The target was an L10-interacting MYB domain-containing protein from the grass tribe Andropogoneae, possibly a single domain of it. Its site combined a loop rich in polar side chains, nearby helices bearing lysines, and a largely hydrophobic helical stretch at the C-terminus.

Target sequence: MPEIDWNIENTRILCGLMAEQVEKGNRPNTFLNSVGYAEVEKEFKDRTGIVLTKNQIKNKWDKLKEDFKAWRKLTTMQTGIGWNNGTINMDDEWWKKARADFPECGKFRKQPLQNEDELAICFQGIVTMDTFRDSLATSIALAWN

Starting binder, an 89-residue minibinder: MSPAIRIKILILKLMIRFQKIRARRVTARLDRVDEEESRASLNEDGGGEGARRARRRFRREREDLLRELIEAARQAKAYRRALDRAEAQ

All structures and binding effects described here came from computation, and none was measured.

The binder began as two helices joined by a loop. Helix 1 ran from the target's Trp144, past Arg133, to the target loop around Asn29 and Phe31. Helix 2 lay along the target's Met129, Phe132, Leu136 and Ile140. Each step mutated the baseline, the best binder up to that point, and was compared with it.

Following p.Leu30Met, the binder was predicted to bind more tightly, and this became the baseline. In helix 1, Met30 rested against the target's Arg133 just as leucine had, while the binder's Arg55 lost contact with the target's Pro28. Flexible, unbranched methionine may have fitted the arginine more comfortably, although the contacts showed no clear reason for the gain.

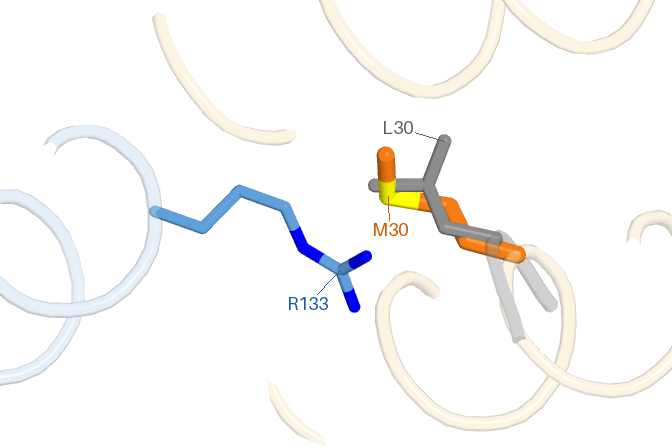
The p.Leu30Met site beside target Arg133, with the old side chain gray, the new one orange and target residues blue. Only one of the repeated predictions is pictured each time, with dashes for its possible hydrogen bonds; the description keeps to bonds found in a majority of the models.

Predicted affinity for p.Asp31Leu was severely compromised. Asp31, in helix 1, had formed a salt bridge with the target's Arg133, and with leucine there the binder could not be placed reliably. Leucine cannot balance a positive charge, so this ion pair was probably an important anchor.

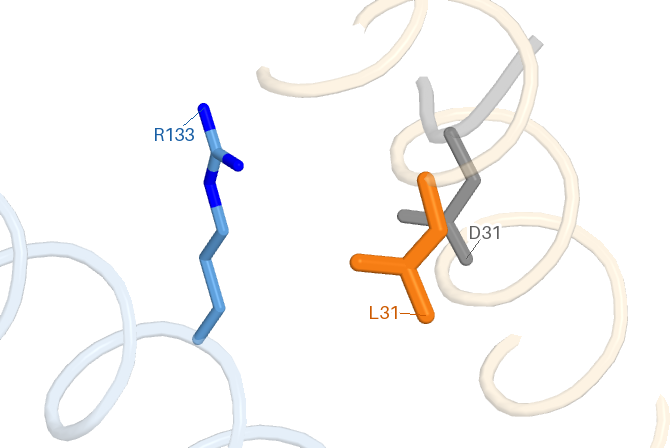
The p.Asp31Leu site with target Arg133.

Next came p.Glu37Leu, which was predicted to hurt binding badly. Glu37, late in helix 1, lay against the target's Phe31 and had hydrogen-bonded to its Asn29 in the starting complex. The mutant gave no dependable model of the complex. Leucine might seem a natural partner for phenylalanine, but the polar loop around that ring may have needed glutamate's carboxylate.

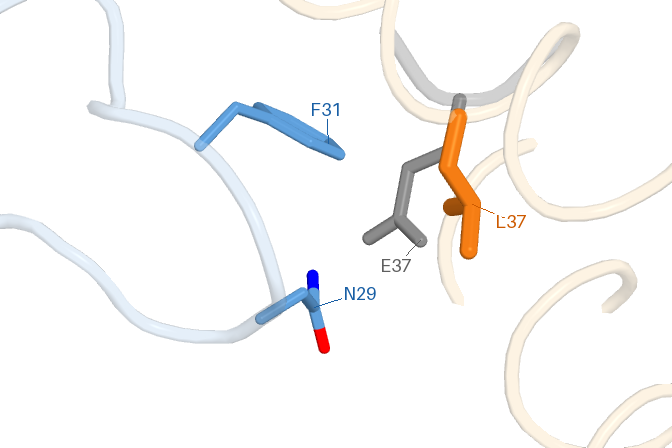
The p.Glu37Leu site with target Asn29 and Phe31.

The computed binding outlook for p.Glu37Tyr was strongly negative. An aromatic ring replaced the glutamate beside the target's Phe31, and the binding arrangement again became uncertain. Tyrosine can form hydrogen bonds, but it is bulky and uncharged and was apparently a poor substitute.

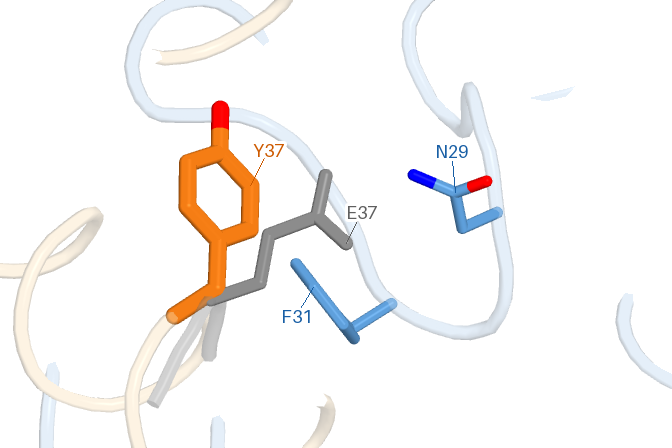
The p.Glu37Tyr site with target Asn29 and Phe31.

The p.Lys20Arg + p.Ala72Phe variant was predicted to bind less strongly than the baseline. In helix 1, Arg20 kept lysine's contacts with the target's Ile140 and Trp144. In helix 2, Phe72 only grazed the target's Ile140, as alanine had. The added bulk brought no new partners, but the contacts did not reveal which mutation caused the decline.

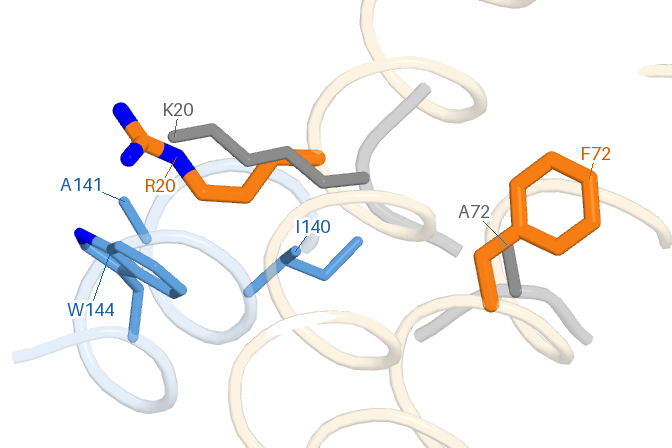
The p.Lys20Arg + p.Ala72Phe sites with target Ile140, Ala141 and Trp144.

With p.Gln19Tyr + p.Glu37Met, the binder was expected to bind far less tightly. Gln19, in helix 1, had been only marginally in touch with the target's Ile140, while Glu37 lay against the target's Phe31. No trustworthy complex emerged. Losing the carboxylate was a plausible cause, given the earlier substitutions at 37, though Tyr19 could have contributed.

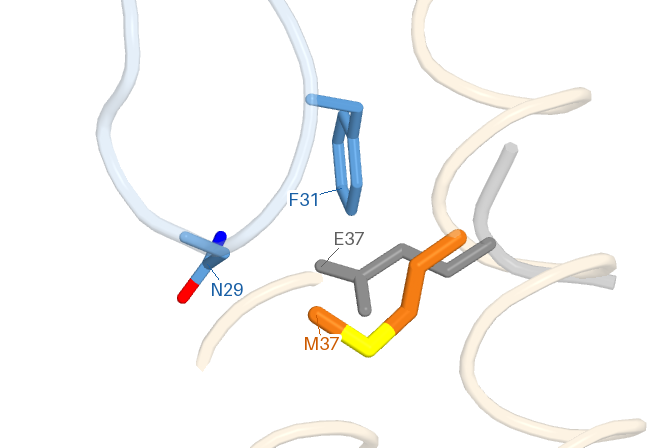
The p.Glu37Met site with target Asn29 and Phe31.

Predicted affinity improved for p.Asp34Glu + p.Asn43Ser, and both mutations were carried forward. Asp34, in helix 1, had hydrogen-bonded to the target's Asn29. Glu34 lay along the target's Asn29, Thr30 and Phe31 and hydrogen-bonded to Thr30. Position 43, in the binder's loop, had no lasting contact before or after. Elsewhere, the binder's Ser41 met the target's Asn33, and its Arg62 settled against the target's Pro28, bonding to the backbone there. Glutamate's extra reach offered a likely explanation, but the mutations were not tested separately.

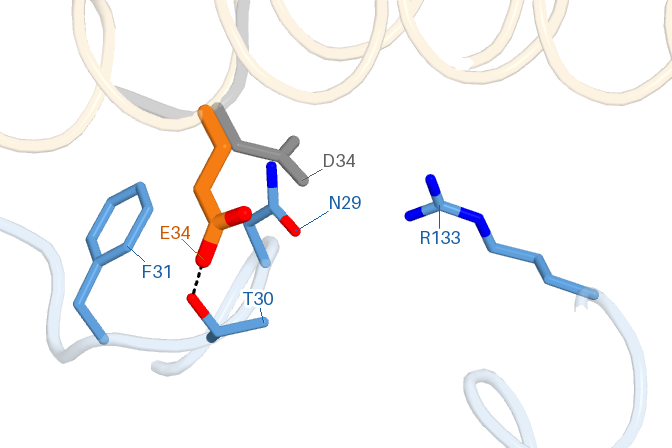
The p.Asp34Glu site with target Asn29, Thr30, Phe31 and Arg133.

The pair p.Leu69Phe + p.Ala73Pro was predicted to do serious harm to binding. Both helix 2 residues had touched the target's Leu136, and Ala73 also met its Ile140. The mutant had no reliable placement. Proline lacks the amide hydrogen that a helix needs, and phenylalanine may have crowded the interface, so either could have been responsible.

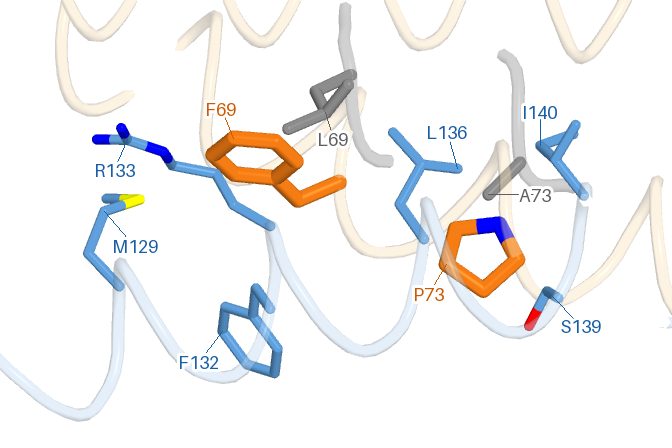
The p.Leu69Phe + p.Ala73Pro sites with target Met129, Phe132, Arg133, Leu136, Ser139 and Ile140.

For p.Met30Ala + p.Leu42Phe, the modelled binding outlook was very poor. Met30 had leaned on the target's Arg133, and Leu42, at the end of helix 1, had nestled among the target's Tyr37, Lys54 and Lys58. The new complex could not be modelled with confidence. Alanine may have left a gap at one site, or phenylalanine may have overfilled the other.

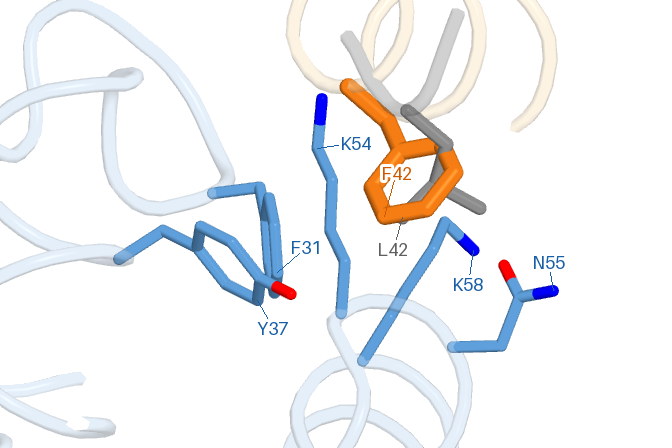
The p.Leu42Phe site with target Phe31, Tyr37, Lys54, Asn55 and Lys58.

The p.Arg59Ala variant was computed to bind about as strongly as the baseline and was not adopted. Neither side chain at this helix 2 position made persistent contact with the target, which probably explained why the charge was dispensable.

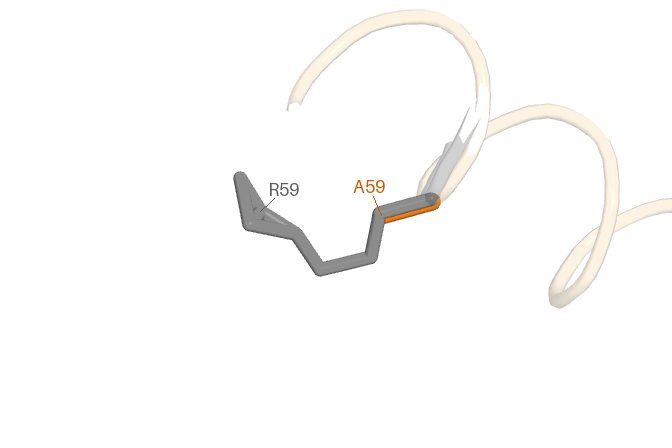
The p.Arg59Ala site, with no target residue near enough to be drawn.

Following p.Lys20Leu + p.Arg55Ala, the binder was predicted to bind more tightly, and the pair entered the baseline. Lys20 had touched the target's Ile140, whereas Leu20 met Ile140, Ala141 and Trp144, a nonpolar patch suited to leucine. In helix 2, Arg55 had only brushed the target's Asn33 and Ser34. Ala55 sat against the target's Pro28, and its backbone hydrogen-bonded to Asn29, suggesting that a small side chain let the helix approach.

Other contacts shifted too. The binder's Glu34 exchanged the target's Thr30 for a salt bridge with Lys65, and Glu37 took up a hydrogen bond to Thr30. The backbone of the binder's Ser43 bonded to the target's Lys54, while its Ser41 drew away from the target's Phe31. Neither mutation could be credited alone.

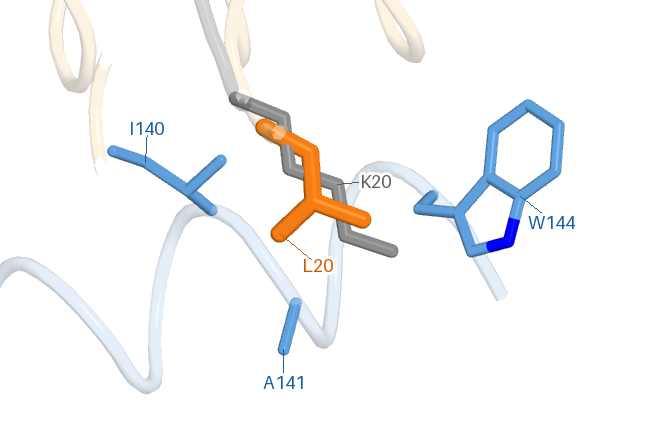
The p.Lys20Leu site with target Ile140, Ala141 and Trp144.

Expected affinity for p.Thr27Val + p.Gly46Ser fell sharply. Position 27, in helix 1, remained at the fringe of the target's Arg133. In the binder's loop, Ser46 pressed against the target's Ser34 and Val35, where glycine had only skimmed Ser34. The binder's Ser41 also gained a backbone hydrogen bond to Ser34. These added contacts did not explain the loss, although the loop may have needed glycine's conformational freedom.

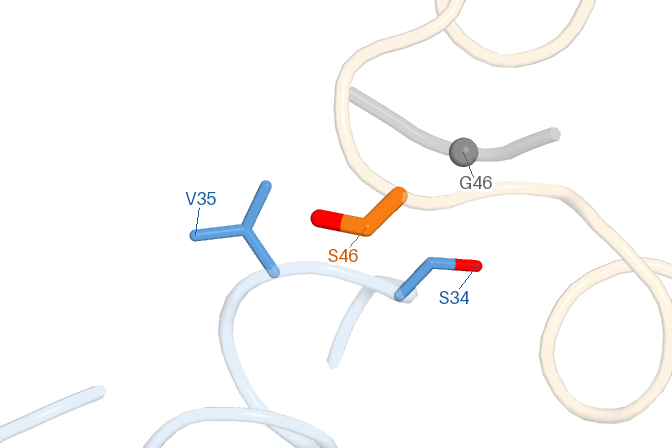
The p.Gly46Ser site with target Ser34 and Val35.

Then came p.Leu66Val + p.Ala73Val, which was predicted to weaken binding greatly. In helix 2, Leu66 had covered the target's Met129 and Phe132, but the shorter valine scarcely reached Phe132. Val73 retained alanine's contacts with the target's Leu136 and Ile140. The binder's Ile16 lost the target's Ala143, and the backbone bond to the target's Lys54 passed from binder Ser43 to Glu44. Reduced hydrophobic coverage may have mattered, as may valine's modest helix propensity at both positions.

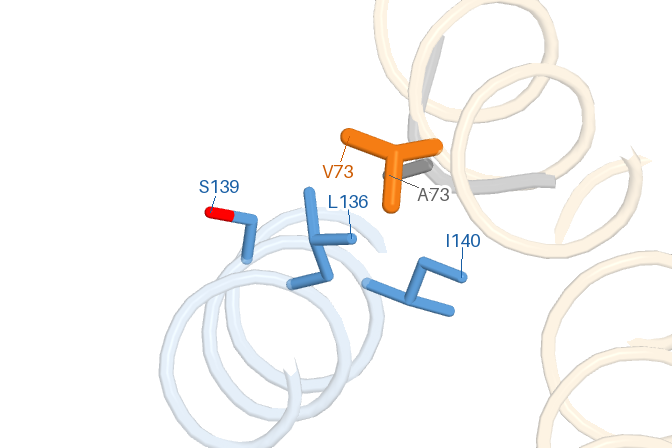
The p.Ala73Val site with target Leu136, Ser139 and Ile140.

The predicted binding outlook for p.Glu37Tyr + p.Ser41Ala was negative. This time the binder's Tyr37 was accommodated, keeping a hydrogen bond to the target's Asn29 and contact with Phe31, but it lacked glutamate's bond to Thr30, which the binder's Glu34 picked up. Ala41, in helix 1, skirted less of the target loop than serine had, and the binder's Ser43 lost its bond to the target's Lys54. Glutamate again seemed the better fit, though Ala41 may have shared in the decline.

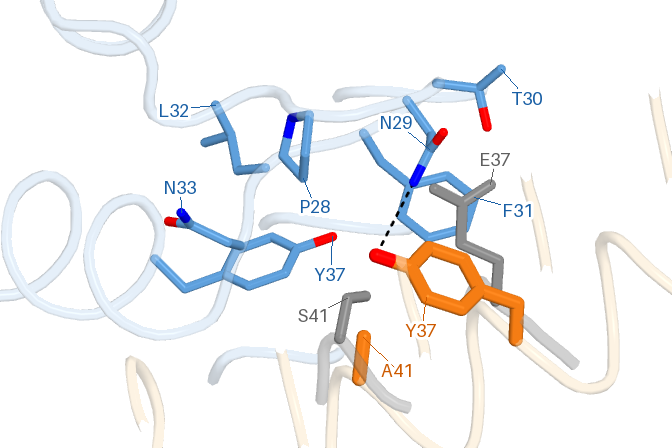
The p.Glu37Tyr + p.Ser41Ala sites with target Pro28 through Asn33 and target Tyr37.

The p.Arg62Glu variant was expected to bind roughly as strongly as the baseline, which stayed unchanged. Arg62, in helix 2, had rested on the target's Asn29, whereas glutamate found no stable partner. The binder's Glu34 regained contact with the target's Thr30. Tolerance of a charge reversal suggested that the arginine contributed little.

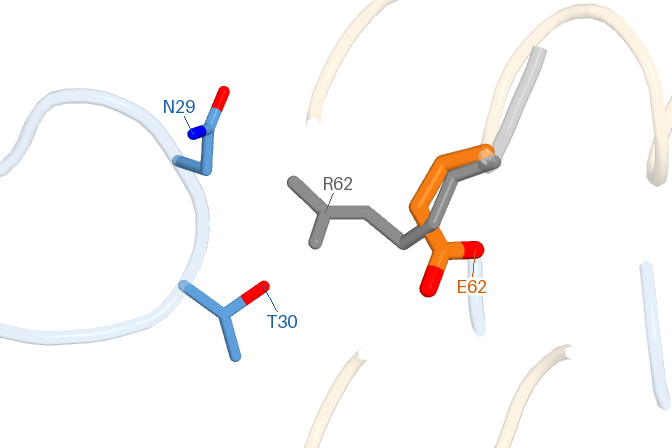
The p.Arg62Glu site with target Asn29 and Thr30.

After p.Arg52Phe + p.Arg59Ala, the binder was predicted to bind about as tightly as before, and neither mutation was kept. In helix 2, position 52 stayed clear of the target and position 59 remained just within reach of its Asn29. The binder's Glu37 added contact with the target's Thr30 and a bond to the Phe31 backbone, without evident benefit. The new aromatic ring apparently had no target surface to bury.

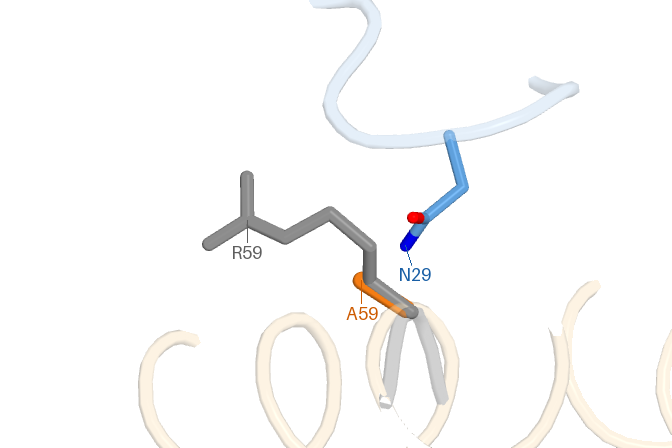
The p.Arg59Ala site with target Asn29.

Computed affinity for p.Ala4Gly + p.Arg59Ala was essentially unaltered, so the baseline stood. Position 4, near the start of helix 1, was outside the interface with either residue, and Ala59 had the same faint contact with the target's Asn29 as arginine. The binder's Glu37 again leaned on the target's Thr30. Both mutations were probably too peripheral to matter.

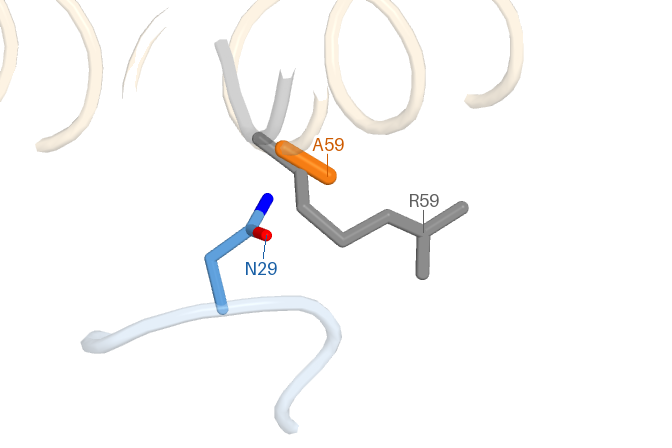
The p.Arg59Ala site, from the variant also carrying p.Ala4Gly, with target Asn29.

The combination p.Glu44Ile + p.Ala55Leu was predicted to damage binding considerably. In the binder's loop, Glu44 had lightly touched the target's Ser34 and Lys54, and isoleucine kept only the former. Leu55 preserved alanine's contacts with the target's Pro28 and Asn29, but the binder's Ser43 lost its backbone bond to Lys54. Removing an acid near that lysine or adding bulk at 55 may have unsettled this end of the interface, though the contact changes were small for such a loss.

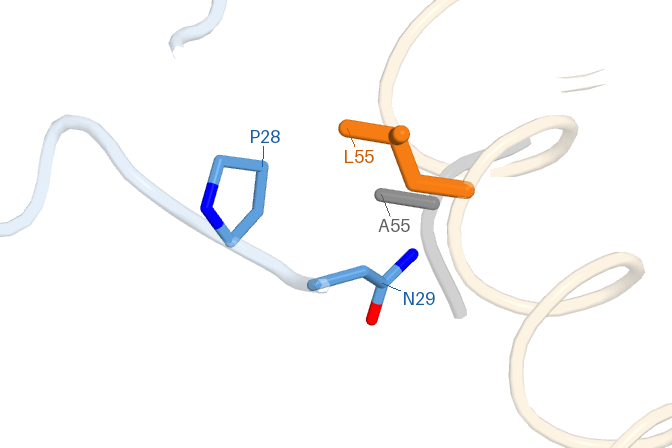
The p.Ala55Leu site with target Pro28 and Asn29.

The binding outlook for p.Ala51Gly + p.Lys77Ala was computed to be neutral, and the pair was left out. Neither helix 2 position engaged the target consistently before or after, so shortening these side chains presumably cost the interface little.

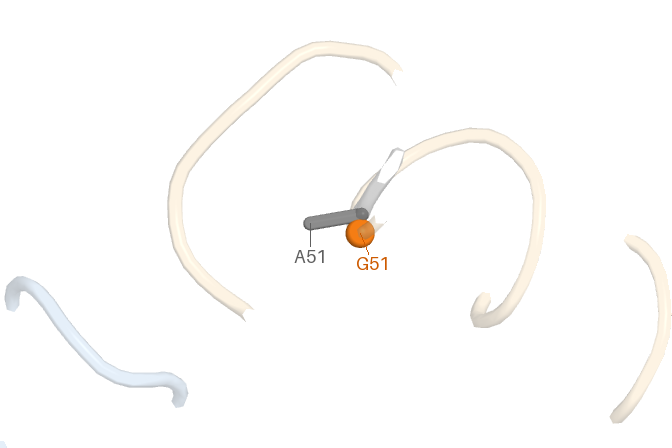
The p.Ala51Gly site, with no target residue within drawing range.

The best binder overall carried p.Lys20Leu + p.Leu30Met + p.Asp34Glu + p.Asn43Ser + p.Arg55Ala. It was predicted to bind far better than the starting design, with a confidently modelled interface.

Final sequence: MSPAIRIKILILKLMIRFQLIRARRVTARMDRVEEEESRASLSEDGGGEGARRAARRFRREREDLLRELIEAARQAKAYRRALDRAEAQ

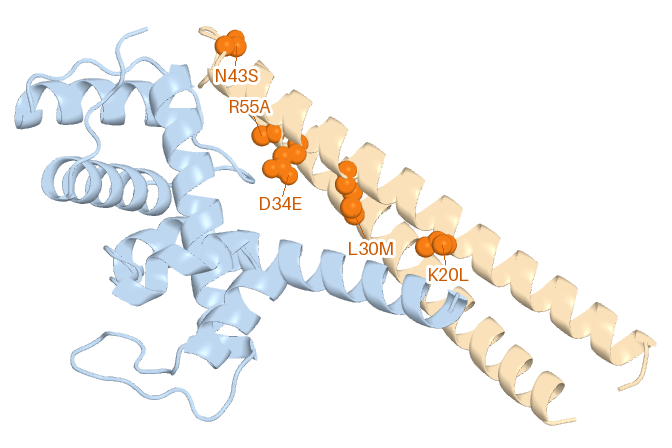
The whole final complex, with the target pale blue, the binder pale orange and side chains differing from the start shown as orange spheres.

Taken together, the predictions favored nonpolar side chains along the target's C-terminal helix. The binder's Ile16 and Leu20 met the region around the target's Trp144, flanked by binder Arg17 and Arg80. The binder's Leu66, Leu69, Ile70, Ala73 and Ala76 covered the target's face from Met129 to Ile140. At the target's Arg133, the preferred partners were an acid at binder position 31 and methionine at 30.

Around the target's Asn29 to Phe31, the predictions favored glutamates at binder positions 34 and 37, the former also reaching the target's Lys65. The best design also had a small alanine at 55 against the target's Pro28, and leucine at 42 among the target's Tyr37, Lys54 and Lys58. Binder positions 4, 51, 52, 59, 62 and 77 tolerated the changes tried.

The clearest things to avoid were hydrophobic or aromatic replacements for the binder's Asp31 and Glu37. Paired mutations also cautioned, less conclusively, against proline or valine in the contact face of helix 2, a shorter residue at 66, extra bulk at 42, 55 or 69, and replacing the loop's Glu44 or Gly46.